The target is a fimbrial protein.

Target sequence: MNTLYKALCAACGSALLYAGTAQADHGEISISGQVLAPTCIVNGGNGNLPVSLPDVNATLLSRPGQVAGQTSFQLRLTNCAPTVSRVSTYFEPGPTISPEGRLIVDAGGSRNVQIELLNSSFAPMDLSAAKRSQRSQTVQIVGGNATLDYHARYYATGAATPGLVSTRVQYSLDYL

Starting binder sequence: EKEWFEKNIKEQLKKVEEYAKGKISLEELKDYFMERGLYPLFEDKFKEGDAKKIKEKLLEFAEEYRKNQ

Predicted complex (target, then binder):
Amino acid sequence: MNTLYKALCAACGSALLYAGTAQADHGEISISGQVLAPTCIVNGGNGNLPVSLPDVNATLLSRPGQVAGQTSFQLRLTNCAPTVSRVSTYFEPGPTISPEGRLIVDAGGSRNVQIELLNSSFAPMDLSAAKRSQRSQTVQIVGGNATLDYHARYYATGAATPGLVSTRVQYSLDYL
Amino acid sequence: EKEWFEKNIKEQLKKVEEYAKGKISLEELKDYFMERGLYPLFEDKFKEGDAKKIKEKLLEFAEEYRKNQ
């Protein structure tokens, strides 16, 4: 301990009091802040949502328009910005969107099948449509939270062949 | 899921009844259908504002869904 300190440390804990004597005539100014996106957090920050449909017998998908394997999924939204009050899902355009508004499945698996998405009212959505014309429902954001419920099902475009079914769609949140 | 669907239809029919009885406005009924992703399917019936025609369209929607199950 520097003996010059004993006058400054008359109280005790000279070291503790030294903080007041080691002053410089220059220092650091720390500037911080945040630029916020007006977005919610989806599913706790993992925006990728896997949806698994049950295995179905091809006989349930033997002619155009038959459906099977309906499975619910949801987007759980948290930490929504206080400036937004309502939200829906926009299903982004991409190579998996059929002209009929369904999802095209990957080549090399089952043929004559697509994936149809339903809104929370169980009405088919048109994923080929423009934003706000897809029949995706709008829900209220309450306390920074919301839930968007959807369903997926197999849709026969002909006599479906046995095989794997895999597809995908990009999405974003549409705030109202 | 069948139970969920039937619950939704019952609630939707009740909402149309509330409009028919004057308990809610046509705009309130329209907002209800918009929130649920249904309004584009019913738009022509809403232009007339006829509760009976809206109800008939909703029953047709329900029947088509049940037929595919």
């Amino acid at each position: 301990m520097n003996t010059l300190y004993k006058a400054l440390c008359a109280a005790c804990g000279s070291a503790l009091l030294y903080a007041g004597t080691a002053q410089a005539d220059h220092g650091e100014i720390s500037i911080s802040g945040q630029v916020l996106a007006p977005t919610c957090i989806v599913n706790g920050g993992n925006g990728n949502l896997p949806v698994s449909l049950p295995d179905v017998n091809a006989t349930l998908l033997s002619r155009p328009g038959q459906v099977a394997g309906q499975t619910s999924f949801q987007l759980r939204l948290t930490n929504c910005a206080p400036t937004v009050s309502r939200v829906s899902t926009y299903f982004e355009p991409g190579p998996t969107i059929s002209p009929e508004g369904r999802l095209i499945v990957d080549a090399g698996g089952s043929r004559n099948v697509q994936i149809e998405l339903l809104n929370s009212s169980f009405a088919p959505m048109d994923l080929s449509a423009a934003k706000r014309s897809q029949r995706s429902q709008t829900v209220q954001i309450v306390g920074g939270n919301a839930t968007l419920d959807y369903h997926a099902r197999y849709y026969a475009t002909g006599a479906a062949t046995p095989g794997l079914v895999s597809t995908r769609v990009q999405y974003s949140l549409d705030y109202l | 899921e069948k139970e969920w669907f039937e619950k939704n239809i019952k609630e939707q029919l009740k909402k149309v009844e509330e409009y028919a009885k004057g308990k809610i406005s046509l705009e309130e009924l329209k907002d209800y259908f918009m929130e649920r992703g249904l309004y584009p399917l019913f738009e022509d019936k809403f232009k007339e504002g006829d509760a009976k025609k809206i109800k008939e369209k909703l029953l047709e929607f329900a029947e088509e869904y049940r037929k595919n199950q």

All the structures and binding outcomes here are computed predictions, and none comes from an experiment.

The first mutant carries E1Q and L38N, and it ranks far worse than the starting design, which stays the incumbent. The binder's N-terminal E1 hydrogen-bonds to target Q70, S72 and H151, while L38, in helix 3, rests against target S121. The substitutions remove a charge from one site and make the other polar. The mutant cannot be placed reliably on the target, so its contacts are unknown.

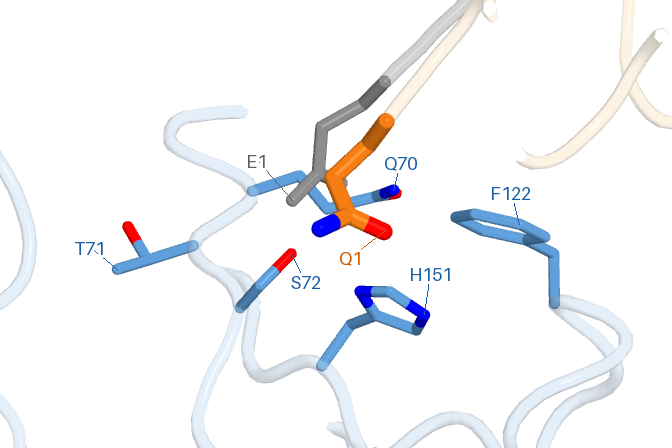
E1Q overlaid on the earlier design's pose near target Q70, S72 and H151, with the old side chain gray, the new one orange and target residues blue. Throughout, dashed lines are the polar contacts of just the one model drawn; the text follows the consensus of the predictions, so the two can differ.

F61M with Q69L comes out far behind in the prediction. The binder's F61, in helix 4, lies against target A123, whereas its terminal Q69 only grazes target Q70 and R153. No dependable binding geometry emerges. Trading a rigid ring for flexible methionine is a plausible cause, though the pair does not isolate it.

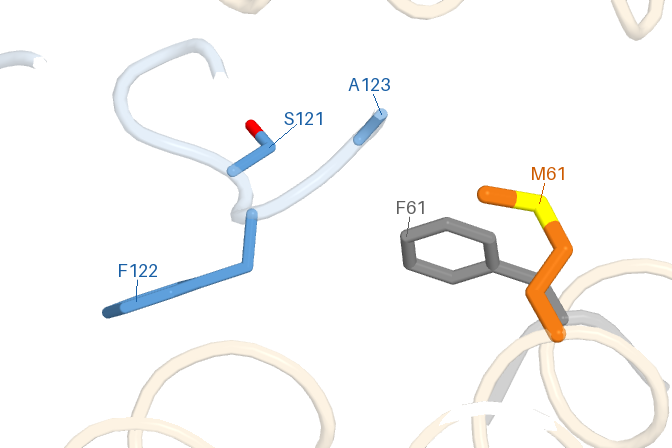
F61M overlaid on the earlier design's pose, beside target S121, F122 and A123.

W4Q, on its own, ranks far better. In helix 1 of the binder, tryptophan spreads across target F122, D149 and H151, while glutamine keeps only the F122 contact. Touching more of the target is therefore not automatically an advantage. A smaller, polar side chain may suit the edge of this patch, where a bulky ring could shield D149 and H151 from water. This mutant becomes the incumbent.

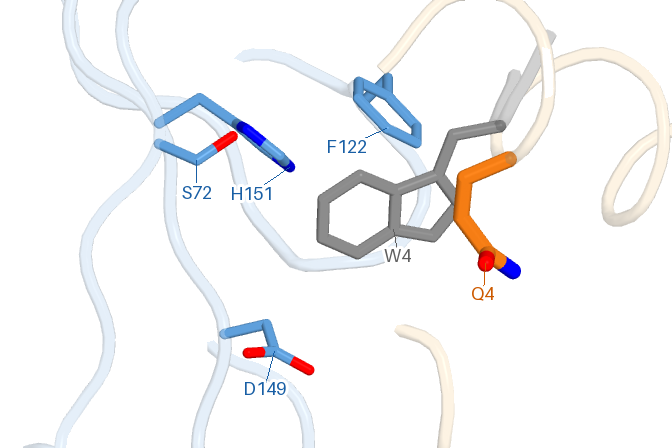
W4Q with target S72, F122, D149 and H151.

The predicted effect of F5H plus Y65A is strongly negative. Binder F5 and Y65 reach target F122 from helices 1 and 4, and Y65 also hydrogen-bonds to target Q70. Histidine is more polar than phenylalanine, and alanine has neither ring nor hydroxyl. The mutant has no reliable placement, perhaps because the aromatic cover around F122 is weakened from two sides.

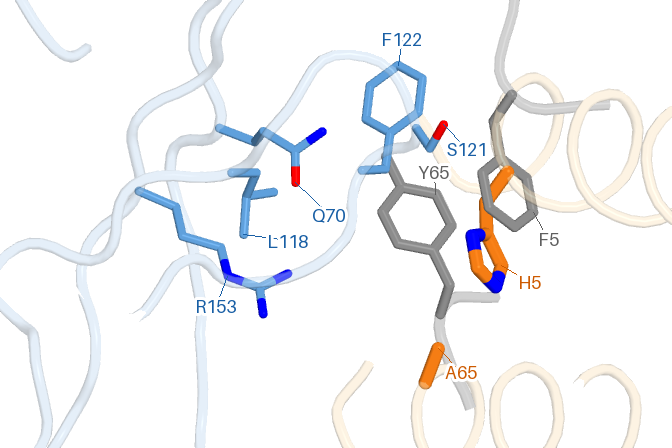
Y65A and F5H among target Q70, L118, F122 and R153.

Combining R36A with L38Y gives a mutant that ranks far worse. In the incumbent, both binder residues meet target S121: R36, in helix 2, through a backbone hydrogen bond, and L38 through packing. Alanine could in principle keep that bond, while tyrosine may be too large for leucine's place. With no trustworthy model of the complex, this remains a guess.

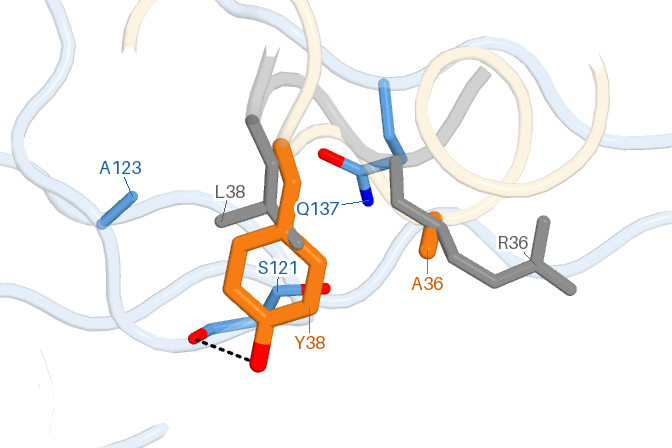
R36A and L38Y near target S121, A123 and Q137.

Q12F together with R36V falls far behind in the prediction. In binder helix 1, phenylalanine turns a glancing contact with target S121 into real packing, and V36 keeps the backbone bond to the same serine. Elsewhere, binder E1 loses its hydrogen bond to the backbone of target S72. That loss may contribute, as may valine's poor fit to helices, but the local contacts do not explain the drop.

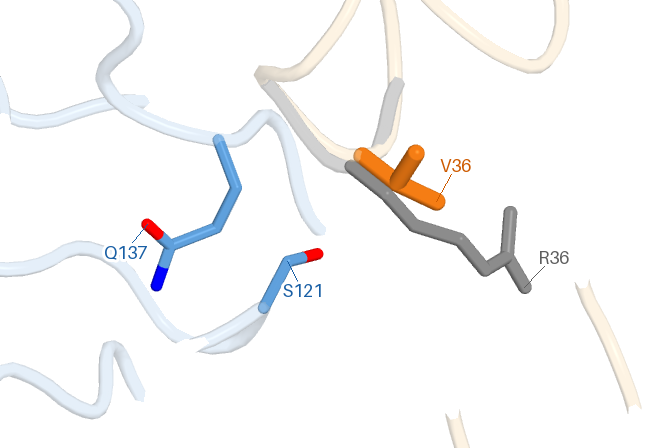
R36V beside target S121 and Q137.

The next mutant pairs F5Y with F61Y and ranks far worse. Each substitution adds a hydroxyl to a binder ring at the interface, F5 against target F122 and F61 against target A123. The resulting arrangement is too uncertain to read, but a polar group can be costly in a snug, nonpolar site.

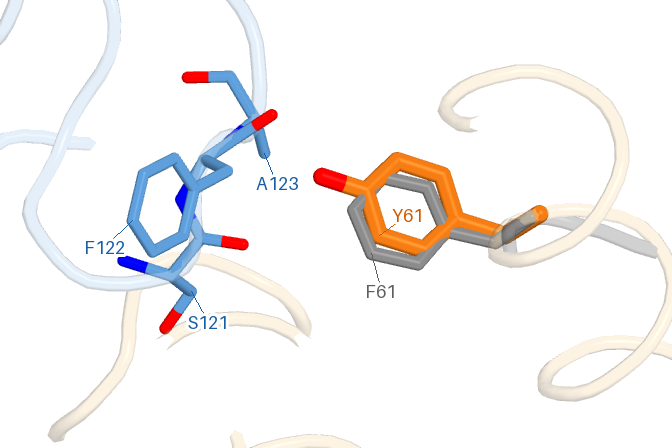
F61Y overlaid on the earlier design's pose, with target S121, F122 and A123.

F61Y alone has a large negative predicted effect. The tyrosine still sits against target A123 and even gains a hydrogen bond to the backbone of target S121. One reading is that this bond fails to repay the cost of stripping water from the hydroxyl. Whatever the cause, F61Y does not need F5Y to set the design back.

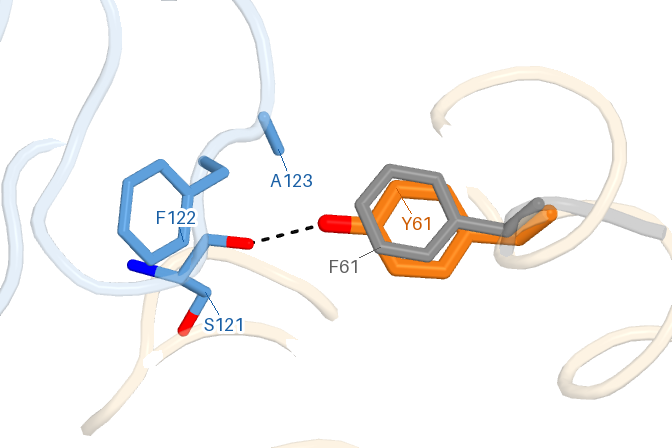
F61Y next to target S121, F122 and A123.

With E1S and F5L, the design comes out far behind in the prediction. The incumbent's E1 hydrogen-bonds to target S72 and H151 and leans on F122 and H151, whereas the short serine merely brushes F122. Binder L5 retains contact with target F122, and binder F61 gains it. The lost polar bonds offer a likely explanation, although the missing ring at position 5 may also matter.

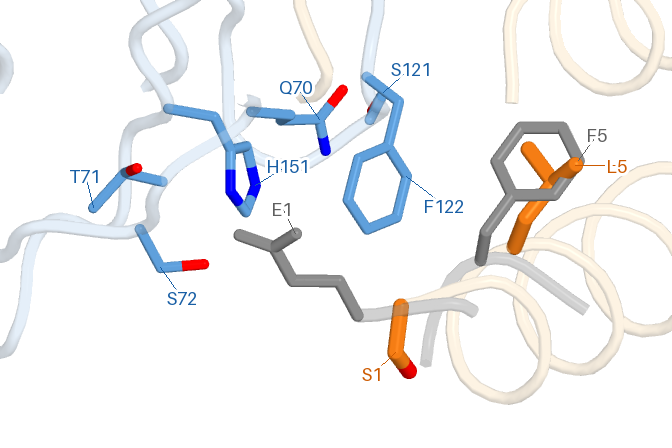
E1S and F5L with target Q70, S72, F122 and H151.

F61L and Q69S together rank far worse. Leucine keeps binder position 61 hydrophobic but gives up the flat ring beside target A123, and serine shortens a terminal residue that hardly reaches target Q70 and R153. The prediction settles on no credible complex. The result is consistent with position 61 needing a particular shape as well as a nonpolar side chain.

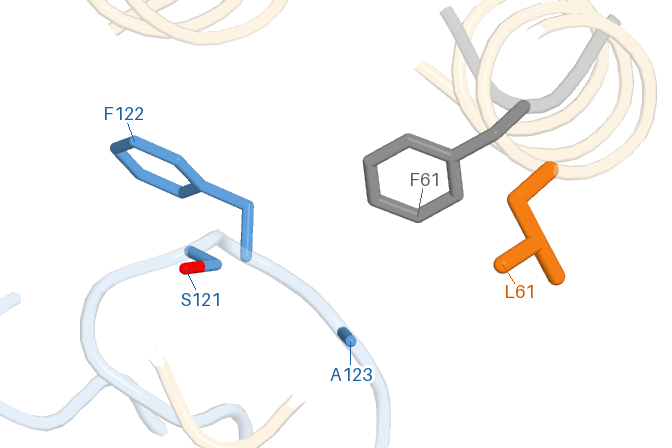
F61L beside target S121, F122 and A123.

For E1D with R36K, the predicted effect is positive. Both substitutions preserve charge. Binder D1 hydrogen-bonds to target Q70 and S72 and stays against F122, giving up glutamate's contacts with H151 and the S72 backbone. K36 keeps the backbone bond to target S121. The shorter acid may fit the Q70 and S72 pair more neatly, but the credit cannot be divided. Both substitutions join the incumbent.

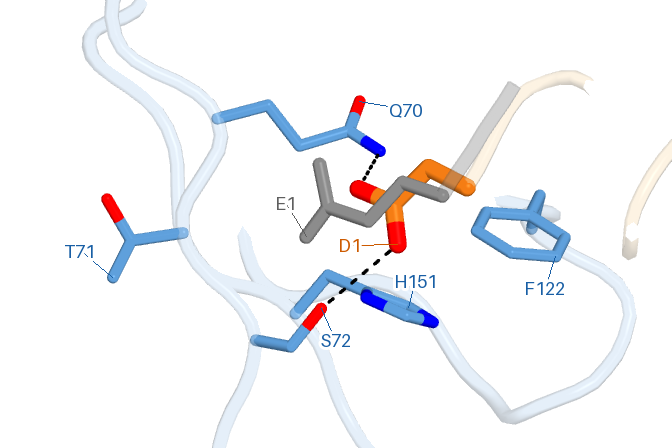
E1D among target Q70, S72, F122 and H151.

M34E plus P40G comes out ahead in the prediction. In binder helix 2, M34 has no steady target contact, while glutamate just reaches target R132. In helix 3, glycine reduces proline's packing against target R135 to a light touch, and elsewhere binder Y65 gains packing against target Q70. An acid near arginine could be favorable, and glycine may let the backbone adjust. Both are carried forward.

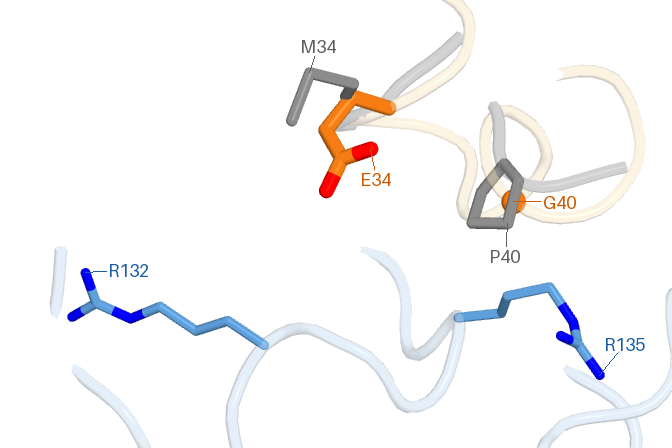
P40G and M34E with target R132 and R135.

A mutant bearing Q4Y and L38R ranks far worse. It returns a bulky ring to binder position 4, beside target F122, and replaces the leucine against target S121 with a long, charged side chain. Its contacts cannot be assigned with confidence. Either change could hurt, the tyrosine by crowding its site and the arginine by bringing positive charge toward a surface already rich in it.

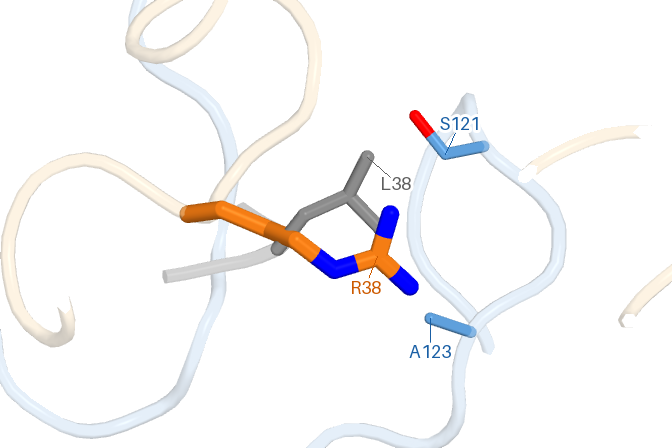
L38R near target S121 and A123.

The single substitution E34H puts the design far behind in the prediction. Histidine, like glutamate, only skims target R132, so the contacts alone do not account for the difference. Charge might: glutamate can attract arginine without close packing, whereas histidine is mostly neutral. Even a position at the rim can matter a great deal.

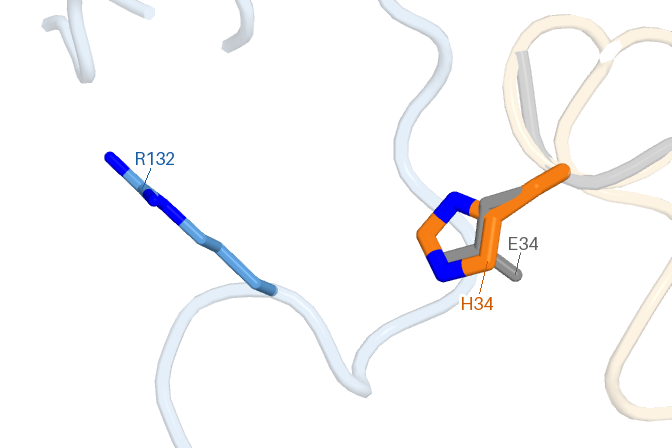
E34H beside target R132.

Q4W and G40P restore two starting residues, and the predicted effect is negative. Binder W4 again covers target F122, D149 and H151, and P40 again presses against target R135, but binder E35 loses its packing with target T138. The direction agrees with the earlier W4Q result, although proline's share is unresolved.

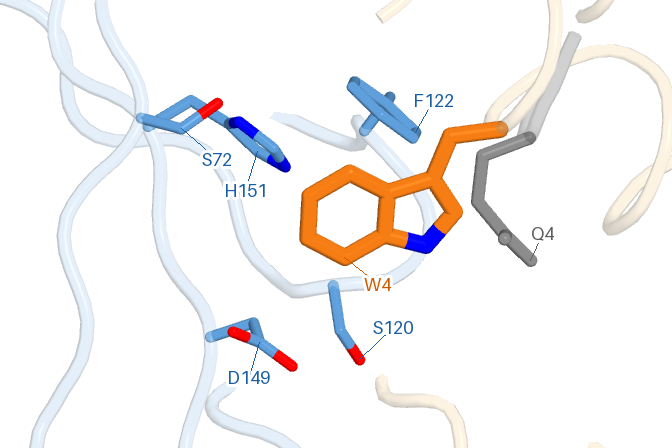
Q4W with target F122, D149 and H151.

G37Y combined with N68L ranks far worse. Binder G37 sits in the loop between helices 2 and 3, where its backbone hydrogen-bonds to target N119, and N68 in helix 4 lies against target V67. No convincing bound arrangement is found. Glycine allows tight turns that other residues resist, so tyrosine may distort or crowd this loop, though N68L could contribute too.

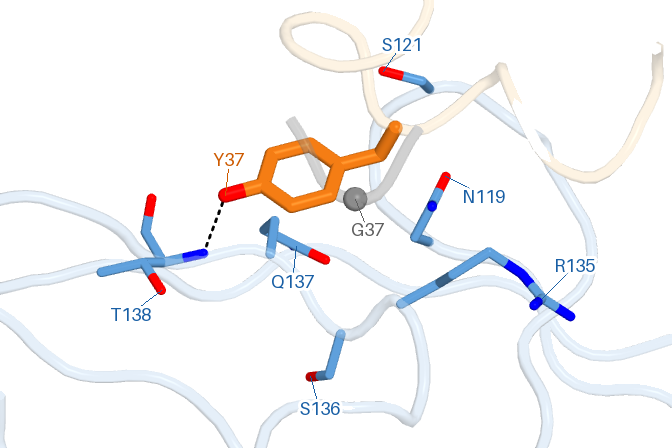
G37Y among target N119, S121, R135 and T138.

E35Q with F61W comes out behind in the prediction. In binder helix 2, neutral Q35 keeps the backbone bond and packing with target T138 but loses glutamate's salt bridge to target R86. W61 holds on to target A123 but loses F122, and binder Y65 no longer nestles against target Q70. Lost charge pairing and poorer packing are both reasonable explanations.

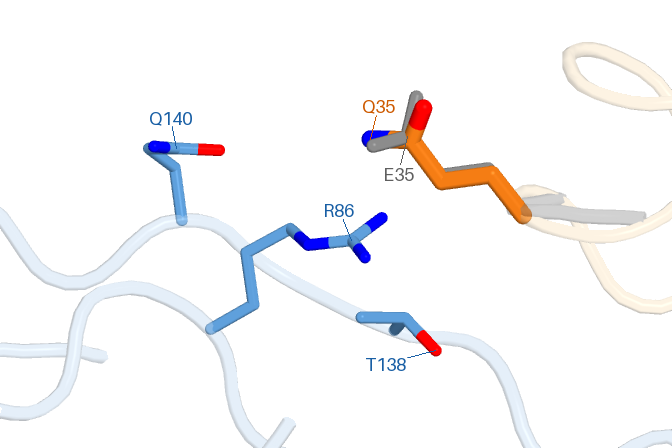
E35Q with target R86, T138 and Q140.

The pair D1L and N8I ranks worse. Leucine at the binder's N terminus touches target Q70 and F122 but cannot make aspartate's hydrogen bonds to Q70 and S72. In helix 1, isoleucine trades N8's bond to the backbone of target S120 for contact with F122. Binder Q12 gains a hydrogen bond to target S121, yet the new contacts apparently do not make up for the lost ones.

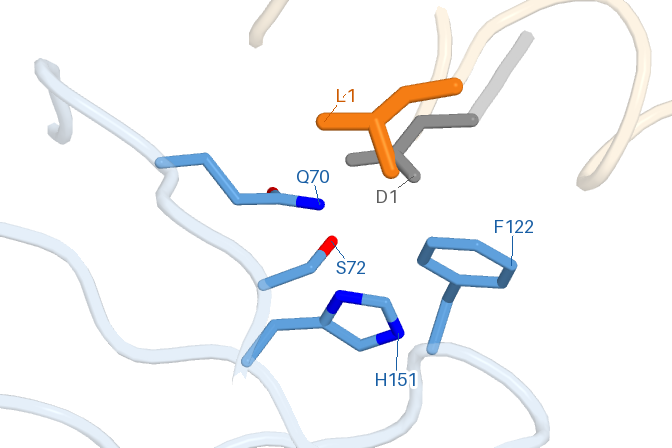
D1L near target Q70, S72, F122 and H151.

The best design overall is the incumbent carrying E1D, W4Q, M34E, R36K and P40G. It ranks far better than the start, and its interface is predicted with confidence.

Final binder sequence: DKEQFEKNIKEQLKKVEEYAKGKISLEELKDYFEEKGLYGLFEDKFKEGDAKKIKEKLLEFAEEYRKNQ

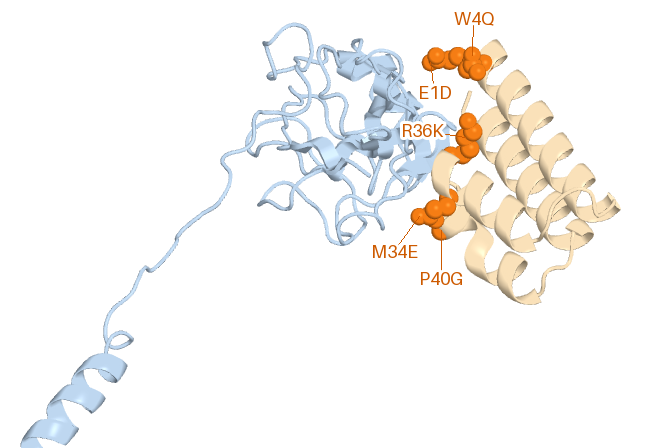
The whole final complex, with the target pale blue, the binder pale orange and the side chains that differ from the start as orange spheres.

The predictions favor a binder that surrounds target F122 and neighboring A123 with the aromatic residues F5, F61 and Y65, accompanied by a modest, polar glutamine at position 4. Around that center, they favor hydrogen-bonding side chains: binder D1 for target Q70 and S72, and binder N8 for the backbone of target S120. Acids at binder positions 34 and 35 complement target R132 and R86. The backbone of binder E35, K36 and G37 bonds to target T138, S121 and N119, respectively, while binder L38, L41 and N68 rest against target S121, R135 and V67.

The clearest things to avoid, each seen in a single substitution, are tryptophan at binder position 4, tyrosine at 61 and histidine in place of the acid at 34. The paired substitutions also argue, less directly, against replacing G37 or L38, removing the rings around target F122, or exchanging polar bonds for hydrophobic bulk. On this surface, the predictions reward side chains of suitable size and charge more consistently than they reward extra contact.